Researcher: This site on a bacterial decarboxylase mixes aromatic and aliphatic side chains with charged ones, so a binder must cover greasy surface without leaving charges stranded.

The target sequence is MPYYVFKITQPNPMIKNLDMQQACEAYPEARELARSLRAQQEPGDKAIVKIVFAASLLEAEENLHETREKPILMEWEK

Our starting nanobody, numbered sequentially along the chain, is EVQLVESGGGTVQPGGSLRLSCEVSGTIYPIAVEGWDRQAPGKQRELVATIESNGRIYYADSVKGRFAISRDKDKNTVYLEMNNLKPEDTAVYYCDVFLAGVSPGEPSHSWGQGTQVTVSS

In silico complex, binder last:
Amino acid sequence: MPYYVFKITQPNPMIKNLDMQQACEAYPEARELARSLRAQQEPGDKAIVKIVFAASLLEAEENLHETREKPILMEWEK
Amino acid sequence: EVQLVESGGGTVQPGGSLRLSCEVSGTIYPIAVEGWDRQAPGKQRELVATIESNGRIYYADSVKGRFAISRDKDKNTVYLEMNNLKPEDTAVYYCDVFLAGVSPGEPSHSWGQGTQVTVSS
């Protein structure tokens, strides 16, 4: 299930809360869920809805906490 | 940073065909999903078709059997072949990509400027 849908809040610069909503097998499921979650947000709700592509929940969480340099473009990605 | 350039739009009669192309460049991140959205005047943007990096393909029910998505990895290009076009297919078509592994402050989803498709008698 490589698509993880999160709601993310950051109450201060040192704390980032990751609230995993669902792991999806296919992109359209994750995209529809993200759209639905954004549509349900009340005014003033500052949570960011984000889809993360990763091999596991742990990897998805690590990506969302990442503050390191960006990945280098690989030849196979052309 | 990622650039998406759509082409192939135009005006056709009902029953006609068009082939949209989208060349993707300028990204340092792997592409997990490539696809097409469309937006008709006064309507919400809708997902039309996607092709995932593992080869999984999705079509919206309204286009299934008439549209075909494909990609050419050597050219970094995704295509949408549109057959048996109907007036309700009239919209601006956007190529879009979903990137893997982007930094938390950067957008994972990007799309192009769009190309107009008009189906009219």
């Amino acid at each position: 299930m490589p698509y993880y849908v999160f709601k993310i809040t950051q109450p201060n610069p040192m704390i980032k809360n990751l609230d995993m909503q669902q792991a999806c097998e296919a992109y359209p499921e994750a995209r529809e869920l993200a759209r639905s979650l954004r549509a349900q947000q009340e005014p003033g709700d500052k949570a960011i809805v984000k889809i993360v592509f990763a091999a596991s929940l742990l990897e998805a969480e690590e990506n969302l906490h990442e503050t390191r340099e960006k990945p280098i473009l690989m030849e196979w990605e052309k | 940073e990622v650039q998406l350039v759509e082409s192939g739009g135009g005006t056709v009669q009902p029953g006609g065909s068009l082939r949209l192309s989208c060349e993707v460049s300028g990204t340092i991140y792997p592409i997990a999903v490539e696809g097409w959205d469309r937006q008709a005047p006064g309507k919400q943007r809708e997902l039309v078709a996607t092709i995932e990096s593992n080869g999984r393909i999705y079509y919206a029910d309204s286009v299934k059997g008439r549209f075909a998505i494909s990609r050419d990895k050597d050219k970094n290009t995704v295509y949408l072949e549109m057959n048996n076009l109907k007036p309700e297919d009239t919209a601006v078509y956007y190529c879009d990509v979903f990137l893997a592994g982007v930094s938390p402050g950067e957008p994972s989803h990007s799309w192009g400027q769009g190309t107009q498709v008009t189906v009219s008698s």

Modeller: All structures and outcomes here are computed, and none is measured. The starting design is our first reference, the best so far, against which variants are compared. Swaps are always in the nanobody.

Researcher: What about threonine 27 to glutamine, threonine 50 to serine, serine 53 to glycine and serine 103 to alanine?

Modeller: The set is predicted to be neutral, so the reference stays. Although the pose shifts, Ser50 in CDR2 rests against target Tyr27 as threonine does. The other positions have little contact to lose.

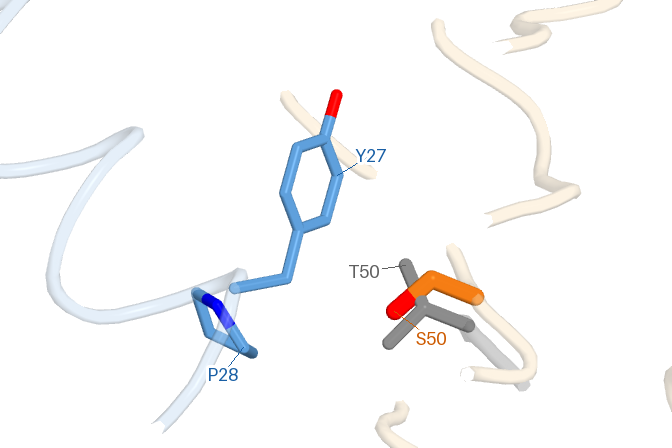
Threonine 50 to serine near target Tyr27 and Pro28, with old side chains gray, new ones orange and target residues blue. These views use one predicted model apiece and draw its polar contacts as dashes; the text goes by what most predictions agree on, which may be fewer bonds.

Researcher: And tyrosine 29 to valine, valine 33 to tyrosine, threonine 50 to tryptophan and proline 104 to glutamine?

Modeller: That ranks far lower, with no reliable pose. In the reference, Val33 in CDR1 and Thr50 both touch target Tyr27, so enlarging both may crowd it. Pro104, whose backbone hydrogen-bonds to target Lys50, may also help shape CDR3.

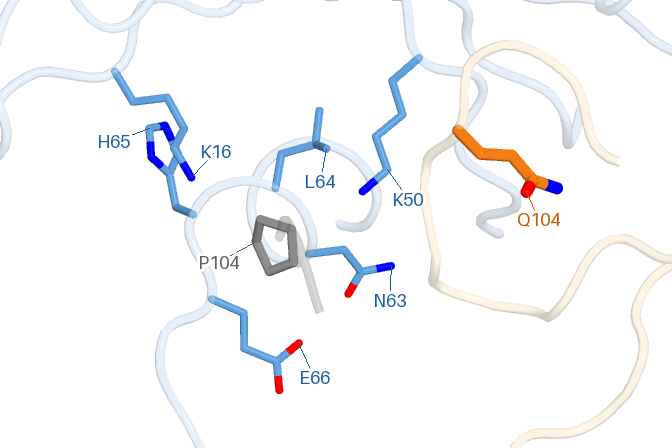
Proline 104 to glutamine, overlaid on the reference pose, near target Lys50, Leu64 and Glu66.

Researcher: Suppose we take glutamate 52 to aspartate, arginine 56 to serine, phenylalanine 98 to tryptophan and proline 104 to leucine?

Modeller: It is predicted to bind much worse, and its placement is uncertain. Binder Glu52 hydrogen-bonds to target Tyr3 and the Tyr27 backbone, and Arg56 to the target's Glu25 backbone. Shorter side chains may fall short of these partners.

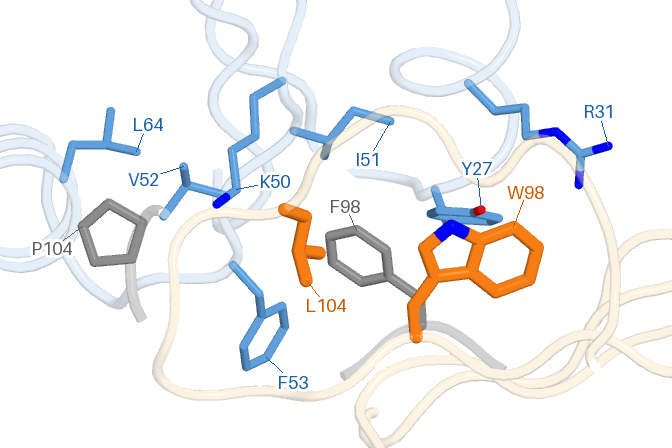
Proline 104 to leucine and phenylalanine 98 to tryptophan, overlaid on the reference pose, near target Tyr27, Lys50 and Phe53.

Researcher: How about serine 53 to threonine, valine 102 to aspartate and histidine 109 to tryptophan?

Modeller: This ranks lower and lacks a dependable pose. The original residues at most graze the target, so their contacts don't explain it.

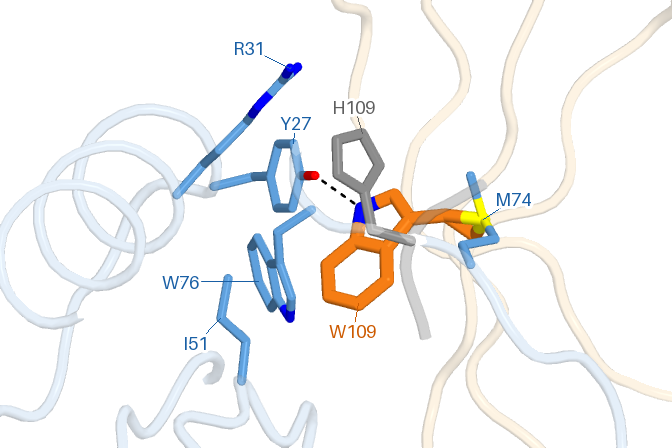
Histidine 109 to tryptophan near target Tyr27 and Arg31.

Researcher: What of arginine 56 to phenylalanine, glutamate 106 to arginine and serine 108 to threonine?

Modeller: They are predicted to be deleterious, and no convincing complex emerges. Phenylalanine cannot supply arginine's hydrogen bond, and Arg106 may be repelled by target Lys70, which Glu106 touches.

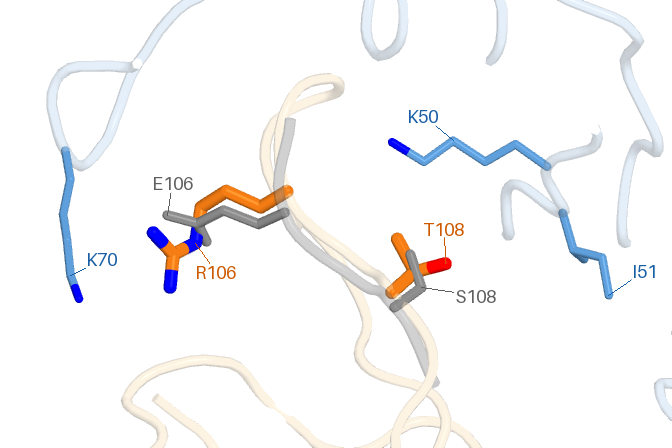
Glutamate 106 to arginine and serine 108 to threonine near target Lys50, Ile51 and Lys70.

Researcher: And proline 30 to arginine, threonine 50 to tyrosine and phenylalanine 98 to leucine?

Modeller: The variant ranks higher and becomes the reference, carrying all three forward. Tyr50 keeps the contact with target Tyr27 and adds a hydrogen bond to Arg31, plausibly suiting a spot both aromatic and polar. Leu98 in CDR3 still meets target Tyr27 and Phe53, trading Ile51 for Tyr3, while Arg30 only brushes Phe53. Binder Asp96 and His109 gain hydrogen bonds to target Tyr27. No swap can take sole credit.

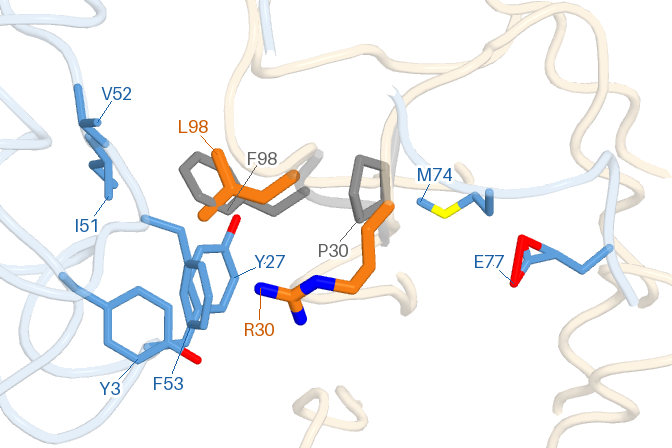
Phenylalanine 98 to leucine and proline 30 to arginine near target Tyr3, Tyr27 and Phe53.

Researcher: From there, tyrosine 29 to phenylalanine, arginine 30 to leucine, tyrosine 50 to tryptophan and serine 53 to leucine?

Modeller: That is predicted to bind worse. Trp50 still lies against target Tyr27 but loses the hydrogen bond to Arg31. The pose moves, and binder Asp96 loses its salt bridge to that arginine. These and other polar losses may outweigh Leu53's new packing against target Phe53.

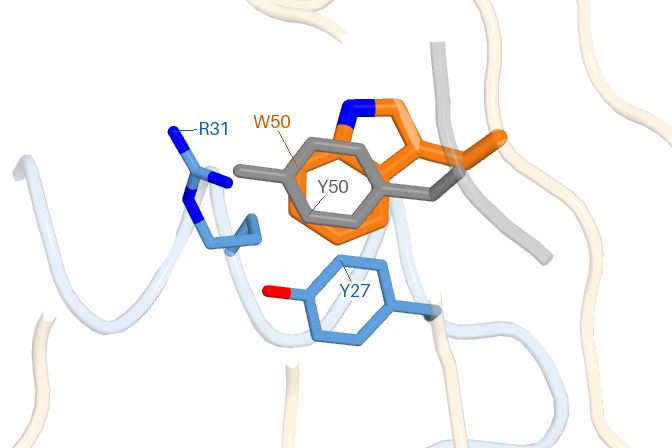
Tyrosine 50 to tryptophan near target Tyr27 and Arg31.

Researcher: What about tyrosine 29 to threonine, proline 104 to isoleucine and serine 108 to glycine?

Modeller: They rank lower. Pro104 sits against target Asn63 and Glu66, whereas isoleucine finds no lasting partner. The binder shifts, and Asp96 and His109 lose their bonds to target Tyr27, perhaps because CDR3 is less constrained.

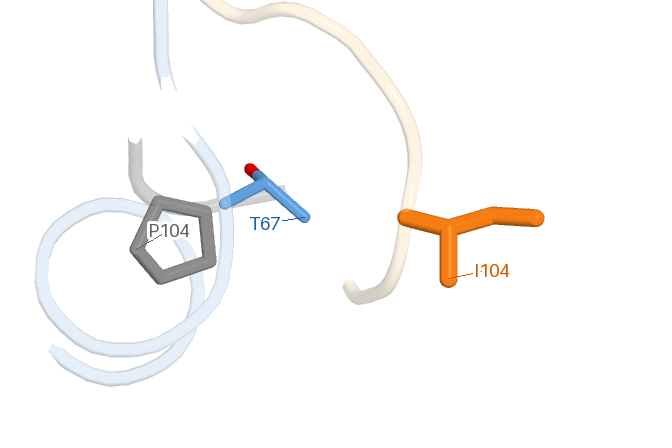
Proline 104 to isoleucine near target Thr67, with the old binder overlaid on the new pose.

Researcher: Then arginine 56 to tyrosine, tyrosine 58 to histidine and leucine 98 to tyrosine?

Modeller: These are predicted to be strongly deleterious, leaving no trustworthy pose. Tyrosine cannot replace the salt bridge Arg56 now makes with target Glu25. Histidine may cover target Pro28 less well, and Tyr98 may crowd the target's aromatic patch.

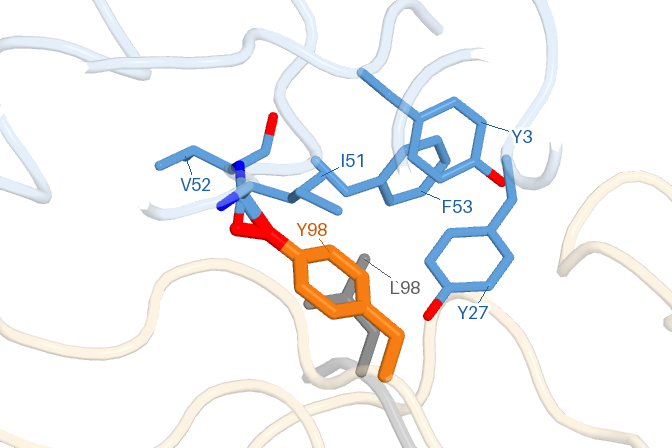
Leucine 98 to tyrosine near target Tyr3, Tyr27 and Phe53.

Researcher: How do isoleucine 28 to valine, leucine 98 to phenylalanine, valine 102 to tyrosine and glutamate 106 to arginine fare?

Modeller: The variant ranks lower. In a shifted pose, Phe98 trades target Phe53 for Ile51, and Tyr102 gains packing against target Lys50, Asn63 and Leu64. The contacts offer no clear cause for the drop.

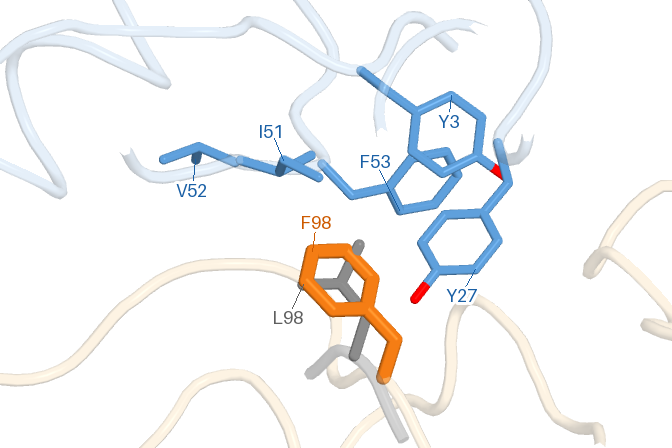
Leucine 98 to phenylalanine near target Tyr3, Tyr27, Ile51 and Phe53.

Researcher: And arginine 30 to glutamine, aspartate 96 to proline, glycine 105 to proline and serine 108 to asparagine?

Modeller: It is predicted to bind far worse. Pro96 forfeits aspartate's hydrogen bond to target Tyr27 and salt bridge to Arg31, and binder His109 also leaves that tyrosine. No new side chain makes a stable contact, and the prolines may distort CDR3.

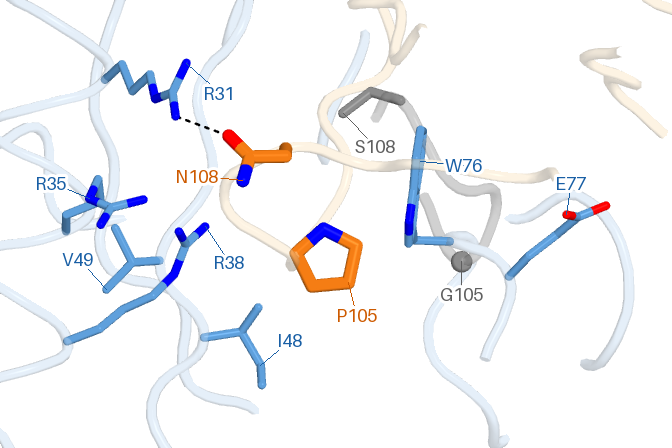
Glycine 105 to proline and serine 108 to asparagine near target Arg31, Arg35 and Arg38, with the old binder overlaid on the new pose.

Researcher: What about serine 53 to isoleucine, glycine 105 to methionine, proline 107 to tryptophan and serine 108 to proline?

Modeller: This ranks far higher, and all four swaps enter the new reference. Pro107 has no steady contact, but Trp107 lies against target Arg31, Ala34, Arg35, Arg38 and Ile51, and pairs its backbone with Val49. A broad indole suits arginine's long stem and flat, charged tip. Ile53 packs against target Phe53, while Met105 and Pro108 touch only lightly. As the pose shifts, binder Ser103 and Pro104 hydrogen-bond to target Lys50, though Asp96 loses its polar bonds. Tryptophan looks the likeliest contributor, but it is never tried alone.

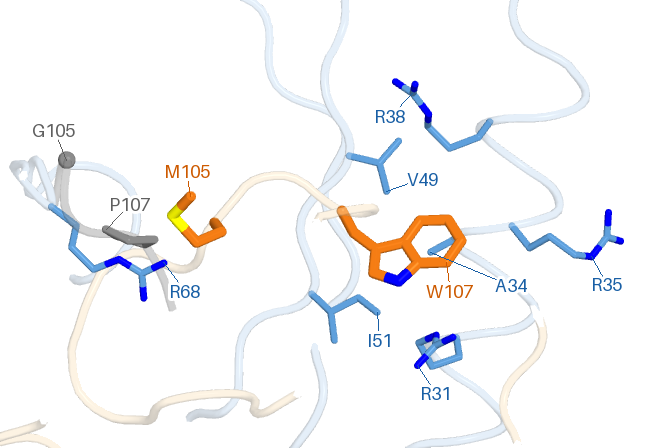
Proline 107 to tryptophan and glycine 105 to methionine near target Arg31, Arg35, Arg38 and Arg68, with the old binder overlaid on the new pose.

Researcher: From there, arginine 56 to lysine, aspartate 96 to tryptophan, glycine 101 to isoleucine and proline 104 to alanine?

Modeller: The predicted effect is severely deleterious. Lys56 keeps the charge yet only skims target Glu25, and Ala104 loses proline's contacts with target Lys50 and Val52. New packing by Trp96 on target Tyr27 and Ile101 on Asn63 apparently cannot compensate.

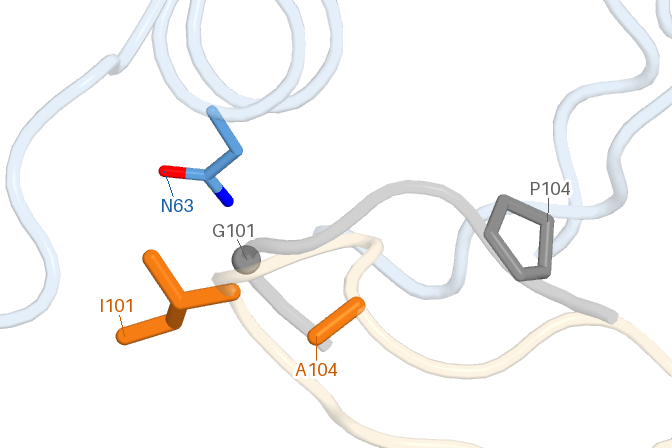
Proline 104 to alanine and glycine 101 to isoleucine near target Asn63, with the old binder overlaid on the new pose.

Researcher: And tyrosine 50 to isoleucine, glycine 101 to phenylalanine and serine 103 to threonine?

Modeller: They rank much lower. Ile50 still touches target Tyr27 but cannot hydrogen-bond to Arg31. Phe101 meets target Asn63, while Thr103 gives up serine's hydrogen bonds to target Lys50, Asn63 and Arg68 and rests on Ile72 instead, suggesting a displaced loop.

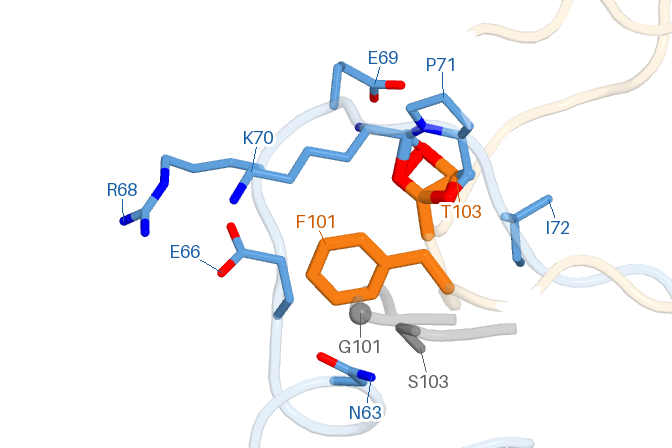
Serine 103 to threonine and glycine 101 to phenylalanine near target Asn63, Arg68 and Ile72.

Researcher: What of glutamate 52 to isoleucine, valine 102 to histidine, proline 104 to aspartate and glutamate 106 to methionine?

Modeller: The variant is predicted to bind far worse and has no credible pose. Greasy side chains can replace neither Glu52's hydrogen bonds nor the salt bridge Glu106 now forms with target Arg38.

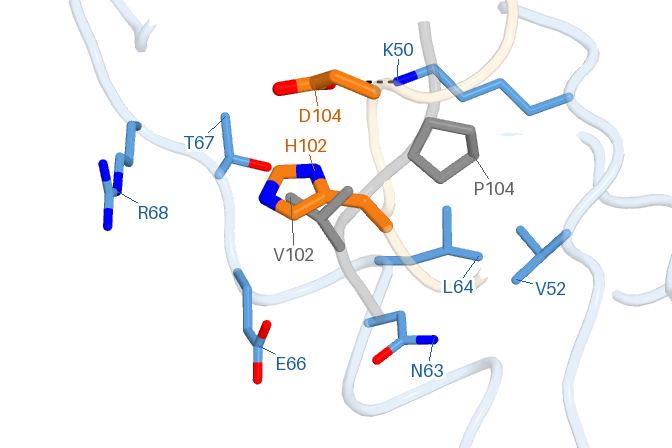
Proline 104 to aspartate and valine 102 to histidine near target Lys50, Val52 and Asn63.

Researcher: How about valine 33 to leucine, tyrosine 58 to phenylalanine and leucine 98 to aspartate?

Modeller: That ranks far lower, with its placement unresolved. Leu98 nestles among target Tyr3, Tyr27 and Ile51, where burying a charge is probably costly. Leu33 may crowd the same tyrosines.

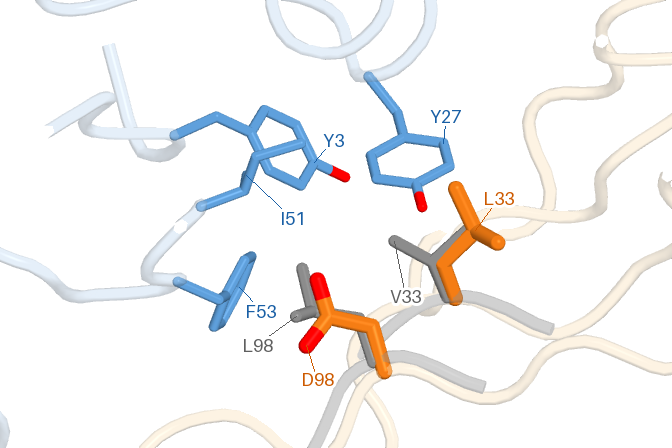
Leucine 98 to aspartate and valine 33 to leucine, overlaid on the reference pose, near target Tyr3, Tyr27 and Ile51.

Researcher: Which design is best overall?

Modeller: The one carrying Arg30, Tyr50, Ile53, Leu98, Met105, Trp107 and Pro108 ranks far above the start, with a confidently predicted interface.

Its sequence is EVQLVESGGGTVQPGGSLRLSCEVSGTIYRIAVEGWDRQAPGKQRELVAYIEINGRIYYADSVKGRFAISRDKDKNTVYLEMNNLKPEDTAVYYCDVLLAGVSPMEWPHSWGQGTQVTVSS

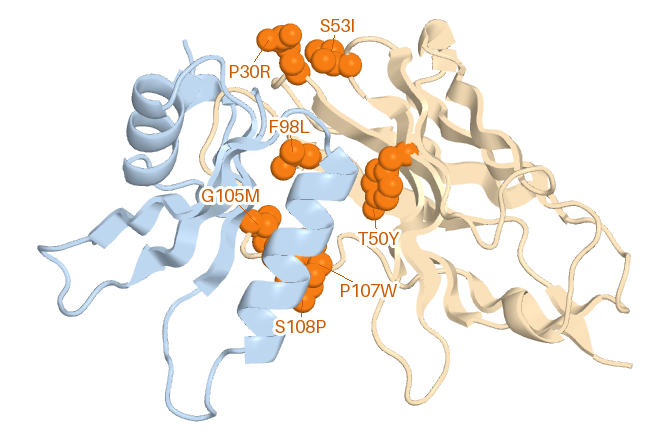
The whole final complex, with the target pale blue, the binder pale orange and side chains that differ from the start as orange spheres.

Researcher: So what does this target want?

Modeller: The predictions favor modest hydrophobic side chains, binder Val33, Ile53 and Leu98, over the target's Tyr3, Tyr27, Ile51 and Phe53, with binder Tyr58 covering Pro28. They favor a broad aromatic, Trp107, against the target's arginine-rich helix, and Tyr50 both packing and hydrogen-bonding.

Around that core, they favor matched polar partners: binder Asp37 for target Arg31, Glu106 for Arg38, Arg56 for Glu25, and Glu52 for Tyr3 and the Tyr27 backbone. Binder Ser103 and Pro104 hold CDR3 against target Lys50.

Since swaps come in groups, each preference is an inference. Still, the predictions argue against replacing Glu52, Arg56 or Pro104, putting charge or a large ring at binder position 98, or trading hydrogen bonds for bulk.